# Shaping a minibinder against L-rhamnose mutarotase

The starting design was a helical minibinder of 74 residues, set against strands, helices and loops of its target, L-rhamnose mutarotase from Micrococcus. Nothing was tested at the bench: all structures and effects on binding were computed.

Target sequence: MRIEMERFRVRAGKEARAREWIAFLRENPETFRETLEPERMYVETIFSETVGDALYLWWYTLQGEDGAELSDSTHWLDERHAAYWRECIDPDEPSLLLTPEVHMSPERVEDAMRPLGE

Starting binder sequence: DEDDYDEDIDDEEDFEEFMRWFQARAQRAMDRNDRRRARRLRRLYERYKRKYPRFFKGYRGMFTFLRIFFKFLR

Predicted starting complex, target first:
């Protein structure tokens, strides 16, 4: 299981576009879900926070180890996602990465997150 | 050459330095829509991954960024 919490800064002046990006994902849940399976992404949650004038987006992800190889599939949502990223994410501020210390799920949930062939 | 990284990775500090350097360069290549530079950076990333597999195996950082970067290269 790969567990990540990674933060990116939104470019000054692109806050509304970033909100459109998030709304786009929220409004297309079935399409968004389709992008998860090829990457063995069990959970993807996006959080936002404002610190001072800066808008930050946080990605919380739980991914299977067999998803480390990036998918060859070309999905139209992935292209929109990358385009929003280029427009909205500040390239000059490094991401912030948290260290996972404790992660726990009920056994039946852990069973659903098994890599293929386990 | 600005996109050429030739330092050895001997410990976790070296690995974190490489990843920060790589992220900064890959992010700028995406921002400029510079696919040639991005492909060169991807090849560099893959070389280091092959040379130092223990640092990359199970690495829990920057996967969200790497997903976007590799999608950019499609």
């Amino acid at each position: 299981m790969r567990i990540e919490m990674e933060r990116f800064r939104v470019r000054a002046g692109k806050e509304a576009r970033a909100r459109e990006w998030i709304a786009f994902l929220r409004e297309n849940p079935e399409t968004f879900r389709e992008t998860l399976e090829p990457e063995r992404m069990y959970v993807e949650t996006i959080f936002s926070e404002t610190v001072g004038d800066a808008l930050y987006l946080w990605w919380y992800t739980l991914q299977g180890e067999d998803g480390a190889e990036l998918s060859d599939s070309t999905h139209w949502l992935d292209e929109r996602h990358a385009a929003y990223w280029r427009e909205c994410i500040d390239p000059d501020e490094p991401s912030l990465l948290l260290t996972p210390e404790v992660h726990m799920s009920p056994e039946r949930v852990e069973d659903a997150m098994r890599p293929l062939g386990e | 050459d600005e996109d050429d990284y030739d330092e050895d990775i001997d410990d976790e500090e070296d690995f974190e330095e490489f990843m920060r350097w790589f992220q900064a360069r890959a992010q700028r290549a995406m921002d400029r829509n510079d696919r040639r530079r991005a492909r060169r950076l991807r090849r560099l990333y893959e070389r280091y991954k092959r040379k130092y597999p223990r640092f990359f195996k199970g690495y829990r950082g920057m996967f969200t960024f790497l997903r976007i970067f590799f999608k950019f290269l499609r």

Binder helix 3 supplied much of the interface. Its Phe63 and Thr64 made backbone hydrogen bonds to target Glu4, while Thr64, Phe65 and Ile68 together covered an aromatic patch of target Phe8, Trp59, His81 and Trp85. Binder Arg67 formed salt bridges with target Glu39 and Glu44, and binder Lys71 with target Glu39 and Asp78. On binder helix 1, Gln23 hydrogen-bonded to target Ser95, Gln27 lay against target Pro91, and Arg28 and Asp31 paired with target Asp92 and Arg11, respectively.

Each variant was built from and compared with the baseline, the best design up to that point.

## 1. Met62Tyr/Ile68Met

Met62Tyr/Ile68Met gave a predicted gain in binding. In the binder loop before helix 3, Met62 had only grazed the target, whereas Tyr62 rested on target Leu97 and made a backbone hydrogen bond to target Glu4. Binder Met68 retained the isoleucine's contacts with target His81 and Trp85. A broad ring on a leucine may have steadied the loop, although neither edit was tested alone. Both entered the baseline.

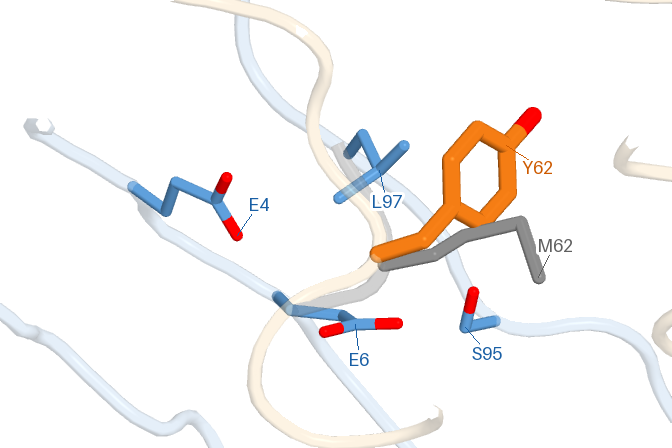
Met62Tyr, with the old side chain in gray, the new one in orange, and target Glu4, Glu6, Ser95 and Leu97 in blue. Throughout, dashed lines are the polar contacts of just the one model drawn; the text goes by what most predictions agree on, which may be fewer bonds.

## 2. Gly61Tyr/Arg67His

Gly61Tyr/Arg67His was predicted to weaken binding greatly, and the binder could not be placed reliably. Binder Gly61 had made a backbone hydrogen bond to target Glu4, and binder Arg67 had paired with target Glu39 and Glu44. Histidine is shorter than arginine and mostly neutral, while tyrosine restricts a backbone more than glycine does, so either edit could have been responsible.

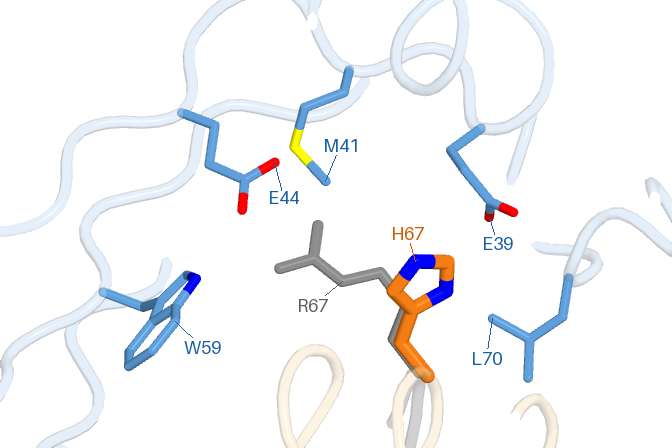
Arg67His beside target Glu39, Met41, Glu44, Trp59 and Leu70.

## 3. Asn33Glu/Tyr62Leu

Predicted affinity decreased sharply with Asn33Glu/Tyr62Leu. Binder Asn33 had leaned on target Arg86, and binder Tyr62 on target Leu97. Leucine may have been a poor substitute for the flat ring, but without a dependable model of the complex, the new contacts and the cause remained unknown.

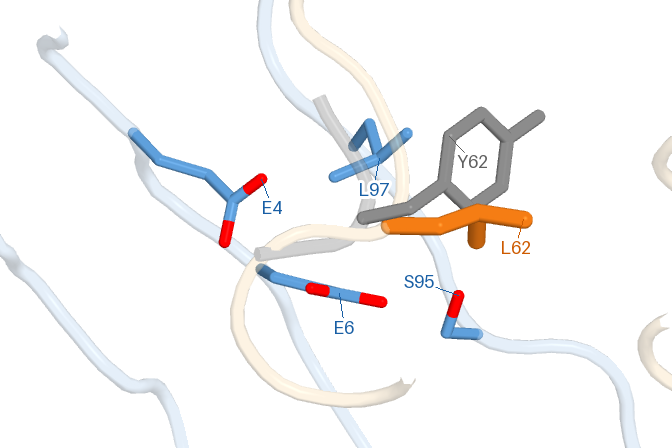
Tyr62Leu near target Glu4, Glu6, Ser95 and Leu97.

## 4. Gln23Tyr

Gln23Tyr was predicted to impair binding. The glutamine had hydrogen-bonded to target Ser95; the tyrosine bonded to that residue's backbone and lay across target Pro94 and Ser95. Elsewhere, binder Arg20, Tyr62 and Phe65 lost their hydrogen bonds to target Ser95, Glu4 and Glu6, respectively. The bulkier ring seemed to gain local packing at the expense of the wider fit.

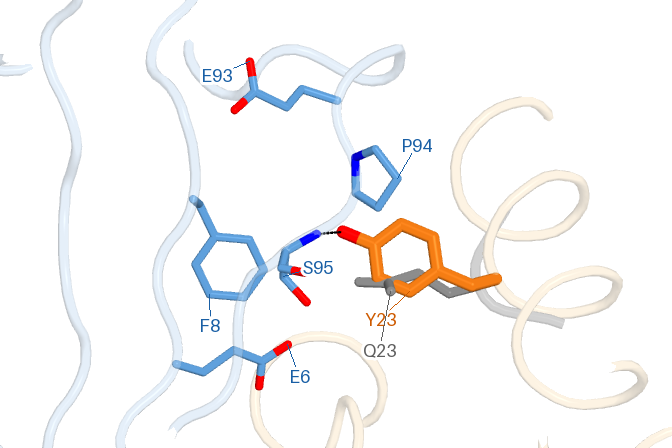
Gln23Tyr with target Glu6, Phe8, Pro94 and Ser95.

## 5. Gln23Tyr/Arg42Gln/Phe63Ala/Phe72Pro

A large predicted loss followed Gln23Tyr/Arg42Gln/Phe63Ala/Phe72Pro, and no trustworthy bound arrangement emerged. Binder Phe63 had touched target Met41 and Gln63, and binder Phe72 target Arg86, while binder Arg42 had no regular partner. Gln23Tyr was already unfavorable alone, and proline, which lacks a backbone amide hydrogen, may also have disrupted the last turn of helix 3.

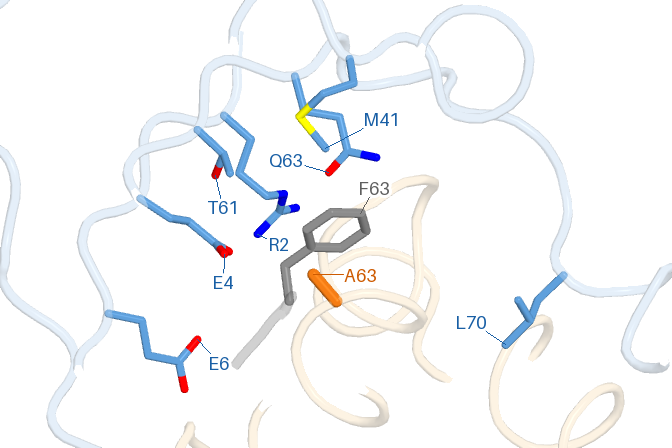
Phe63Ala among target Arg2, Glu4, Met41 and Gln63.

## 6. Ala38Leu

Ala38Leu left predicted affinity essentially unchanged. At this site on binder helix 2, neither alanine nor leucine kept contact with the target, so the added hydrophobic surface presumably had nothing to bind. New contacts elsewhere, including binder Met30 against target Trp85, brought no clear benefit, and the edit was not kept.

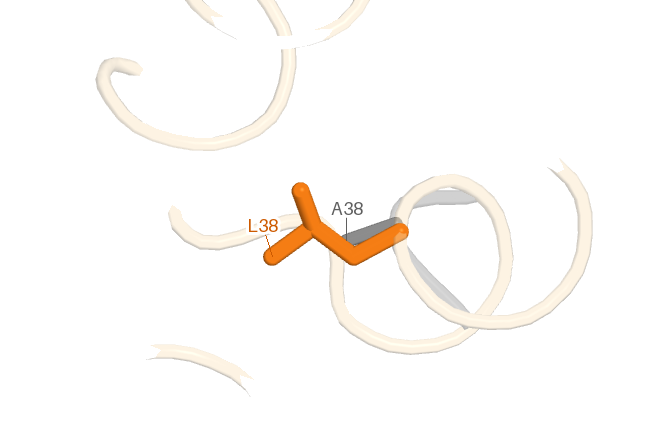
Ala38Leu, with no target residue near enough to draw.

## 7. Gln27Gly/Arg60Glu/Phe70Met/Phe72Trp

Gln27Gly/Arg60Glu/Phe70Met/Phe72Trp was predicted to impair binding severely, leaving the binder's placement uncertain. Binder Gln27, Phe70 and Phe72 had rested on target Pro91, Leu70 and Arg86, respectively, and binder Arg60 had brushed target Glu4. Glycine may have loosened helix 1, and the new glutamate may have repelled target Glu4, but the effects could not be separated.

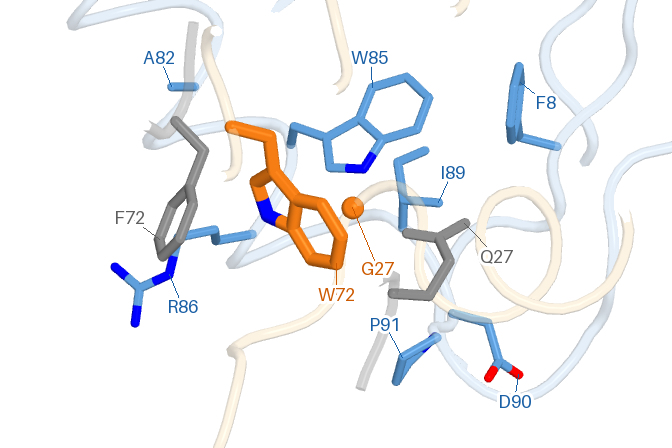
Gln27Gly and Phe72Trp, laid onto the earlier design's pose, near target Ala82, Trp85, Arg86 and Pro91.

## 8. Gln27Val/Asn33Gln/Gly61Tyr/Leu66Met

With Gln27Val/Asn33Gln/Gly61Tyr/Leu66Met, predicted affinity decreased steeply. The model was too uncertain to show what replaced the old contacts with target Pro91, Arg86, Glu4 and, marginally, Leu70. Valine branches close to the backbone and suits helices poorly. Gly61Tyr, shared with variant 2, was another possible cause.

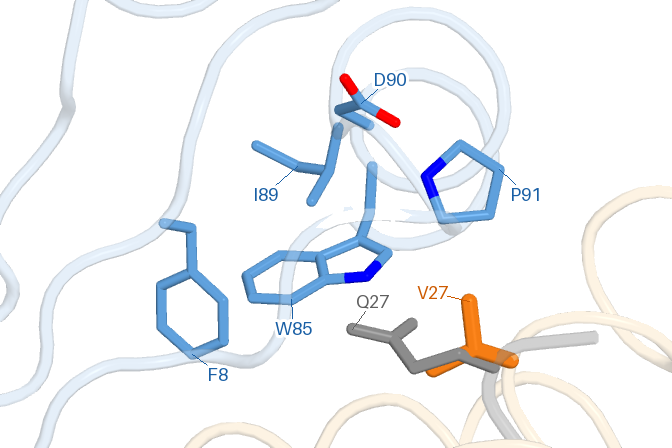
Gln27Val beside target Phe8, Trp85, Ile89 and Pro91.

## 9. Gln23Phe/Ala24Leu/Asn33Gly/Tyr62Gly

Gln23Phe/Ala24Leu/Asn33Gly/Tyr62Gly produced a predicted loss. Binder Phe23, with no polar side-chain group, lost the hydrogen bond to target Ser95, and binder Leu24 found no partner. Binder Gly33 scarcely reached target Arg86, while binder Gly62 kept the backbone bond to target Glu4 but no longer covered target Leu97. The loss plausibly reflected several missing side-chain contacts together.

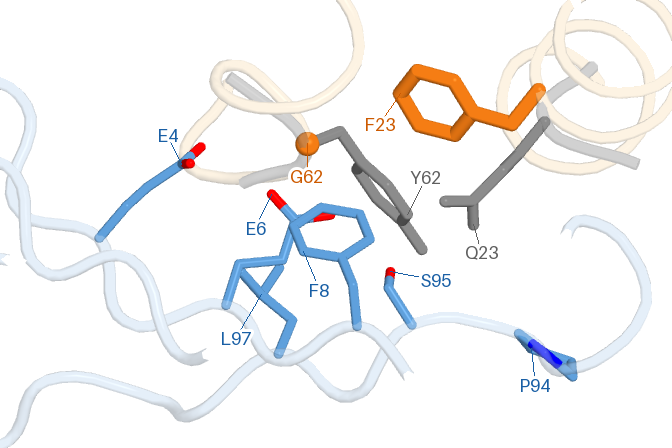
Tyr62Gly and Gln23Phe with target Glu4, Pro94, Ser95 and Leu97.

## 10. Asp31Phe/Phe65Tyr/Leu66Tyr/Arg74Lys

Asp31Phe/Phe65Tyr/Leu66Tyr/Arg74Lys was predicted to weaken binding. Binder Phe31 touched target Arg11 and Pro91 but could not replace the aspartate's salt bridge. Binder Lys74 preserved hydrogen bonds to the backbone of target Ser71 and Ser73, yet lost the arginine's packing against target Asp72 and Ser73. Binder Tyr65 behaved like the phenylalanine, and binder Tyr66 made no lasting contact. The missing charge pair was one plausible cause among several.

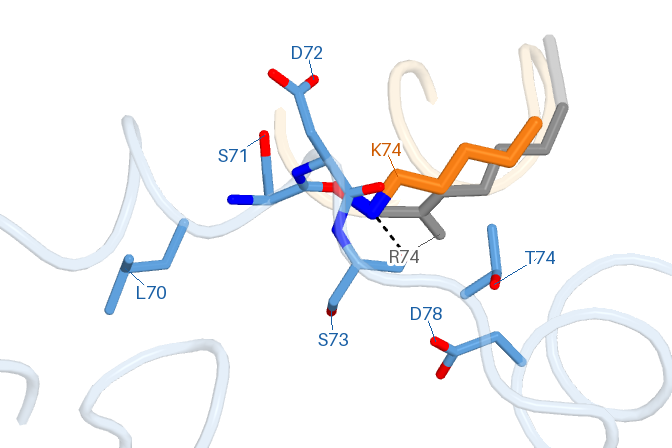
Arg74Lys alongside target Ser71, Asp72, Ser73 and Asp78.

## 11. Gly61Arg/Phe65Met

Gly61Arg/Phe65Met brought a large predicted loss, with no credible docked position. Binder Gly61 and Phe65 had made backbone hydrogen bonds to target Glu4 and Glu6, and the phenylalanine had also met target Phe8. Another poor result on replacing the glycine suggested that the loop needed its small size or flexibility, though removing the aromatic ring could also have mattered.

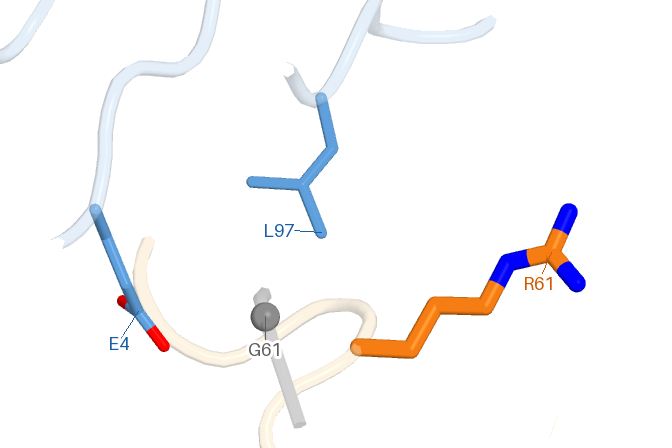
Gly61Arg near target Glu4 and Leu97.

## 12. Gln27Met

Predicted affinity increased with Gln27Met. Both side chains reached from binder helix 1 to target Pro91, but methionine offers a similar length without a polar amide, which probably suited the nonpolar proline ring better. Binder Arg28 also regained its salt bridge with target Asp92, and binder Phe63 traded target Met41 and Gln63 for Arg2 and Glu4. The edit joined the baseline.

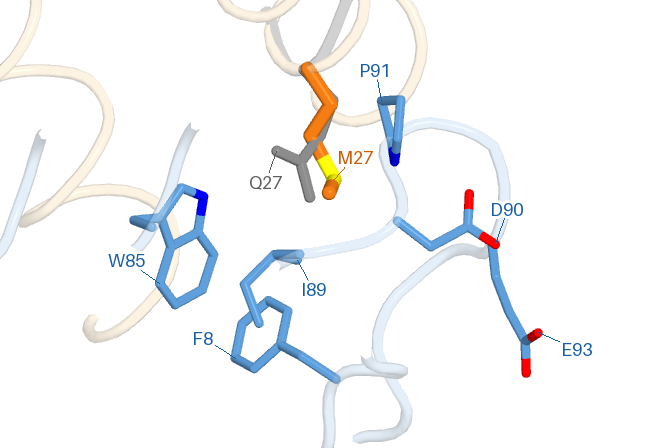
Gln27Met with target Phe8, Trp85, Ile89 and Pro91.

## 13. Gln23Tyr

Repeated on the new baseline, Gln23Tyr again gave a predicted loss. The tyrosine retained a hydrogen bond to the backbone of target Ser95 and pressed against target Phe8, Pro94 and Ser95. As in variant 4, however, binder Arg20, Tyr62 and Phe65 lost hydrogen bonds. The recurrence supported the idea that a large ring here disturbed the surrounding interface.

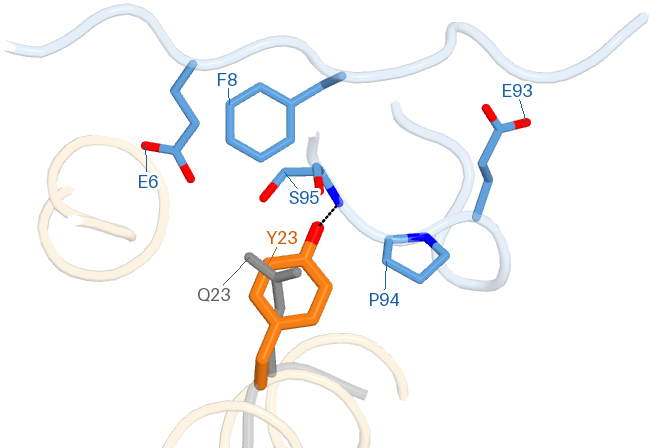
Gln23Tyr among target Glu6, Phe8, Glu93, Pro94 and Ser95.

## 14. Arg20Glu

Arg20Glu was predicted to impair binding. From binder helix 1, the arginine had lain against target Pro94 and hydrogen-bonded to target Ser95, including its backbone. Glutamate made no persistent contact. Being shorter and unable to donate hydrogen bonds through its charged side chain, it was probably ill suited to holding this target loop.

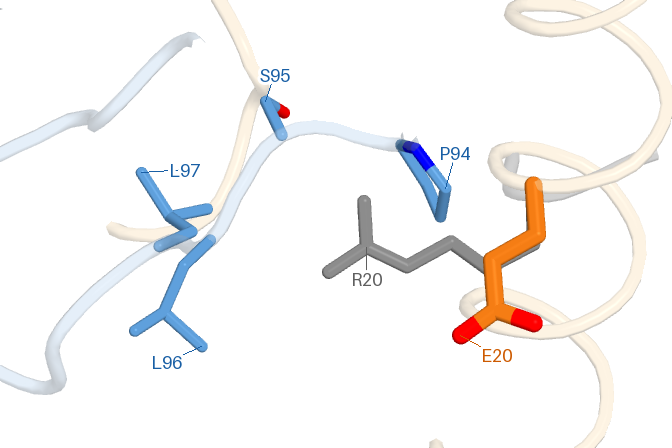
Arg20Glu beside target Pro94, Ser95, Leu96 and Leu97.

## 15. Gln23Trp/Met30Gln/Phe65His/Phe72Gln

The predicted loss from Gln23Trp/Met30Gln/Phe65His/Phe72Gln was large, and the binder's position was unresolved. The original residues had contacted target Ser95, Arg86, Glu6 and Phe8. Tryptophan may have crowded binder position 23 as tyrosine seemed to, while the other edits all made hydrophobic side chains more polar. No single cause could be assigned.

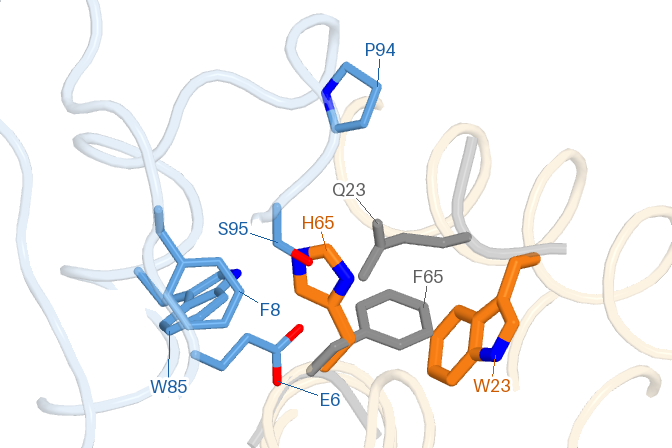
Phe65His and Gln23Trp near target Glu6, Phe8, Trp85 and Ser95.

## 16. Asn33Gly/Tyr62Gly/Thr64Pro/Lys71Leu

Asn33Gly/Tyr62Gly/Thr64Pro/Lys71Leu was predicted to weaken binding greatly, and the binder shifted on the target. Binder Leu71 touched target Asp78 and Ala82 but forfeited the lysine's salt bridges with target Glu39 and Asp78. Binder Gly62 lost the hold on target Glu4 and Leu97, and binder Gly33 a faint contact with target Arg86. Binder Pro64 stayed on the aromatic patch, without the threonine's backbone bond to target Glu6. The lost charge and loop packing were likely contributors.

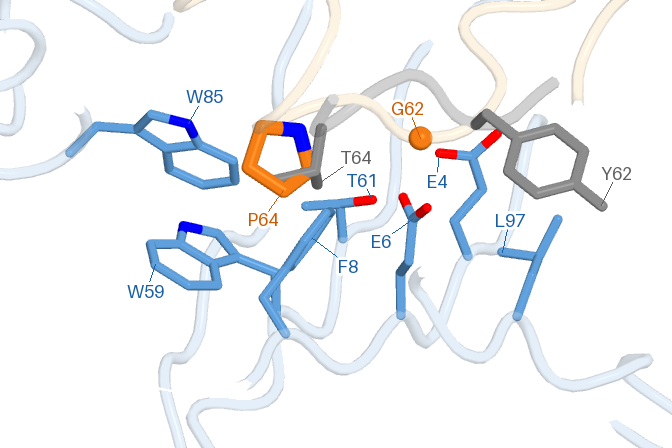
Thr64Pro and Tyr62Gly with target Glu4, Glu6, Phe8, Trp59, Trp85 and Leu97.

## 17. Phe63Gly/Thr64Pro/Phe70Tyr/Phe72Met

Phe63Gly/Thr64Pro/Phe70Tyr/Phe72Met was predicted to improve binding. Binder Gly63 gave up the ring's packing but kept the backbone bond to target Glu4, and binder Pro64 settled against target Glu4, Glu6 and Trp59. Binder Met72 met target Ala82 and Trp85 in place of Arg86, while binder position 70 had no stable contact before or after.

Proline is often well tolerated at the start of a helix, and flexible methionine may have fitted the nonpolar face of the target helix. The gain could not be credited to any one edit, and all four were carried forward.

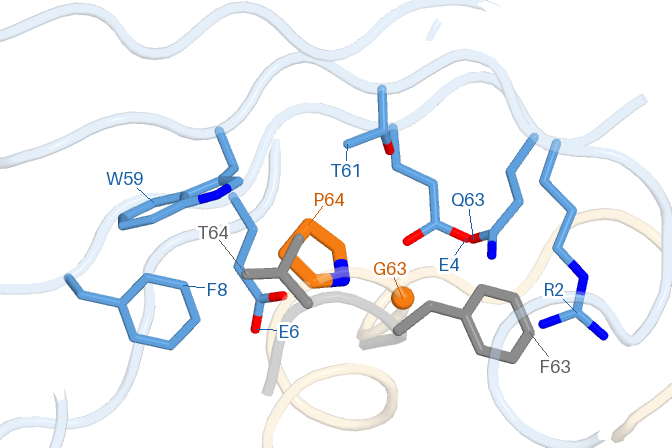
Thr64Pro and Phe63Gly beside target Arg2, Glu4, Glu6 and Trp59.

## The final design and what the target wants

Variant 17 was the best overall, with a large predicted gain over the start and a confidently modelled interface. It carried Gln27Met/Met62Tyr/Phe63Gly/Thr64Pro/Ile68Met/Phe70Tyr/Phe72Met.

Final binder sequence: DEDDYDEDIDDEEDFEEFMRWFQARAMRAMDRNDRRRARRLRRLYERYKRKYPRFFKGYRGYGPFLRMFYKMLR

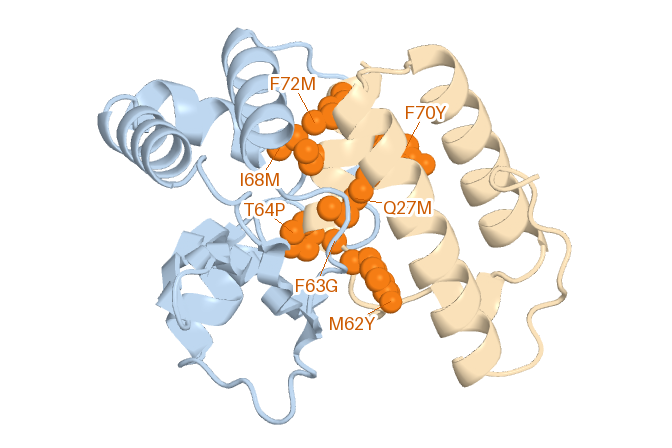
The final complex, with the target in pale blue, the binder in pale orange and side chains that differ from the start as orange spheres.

At the entry to helix 3, the predictions favored backbone hydrogen bonds from binder positions 62, 63 and 65 to target Glu4 and Glu6, with binder Tyr62 on target Leu97 and binder Phe65 on target Phe8. Glycine and proline were accommodated at binder positions 63 and 64. Farther along, the favored design placed flexible nonpolar side chains at 68 and 72 against target Ala82 and Trp85, and long positive ones at 67, 71 and 74 toward the acidic patch of target Glu39, Glu44 and Asp78.

On binder helix 1, the predictions favored the hydrogen-bond donors Arg20 and Gln23 facing target Ser95, and the nonpolar Met27 on target Pro91, each supported by single edits. Binder Asp31 supplied a negative partner for target Arg11.

The predictions argued most directly against an aromatic ring at binder position 23 and glutamate at 20. Less certainly, because those edits came in groups, they also disfavored replacing binder Gly61, Tyr62, Phe65 or Asn33, putting proline late in helix 3, and removing the binder's charges at 31, 67 or 71.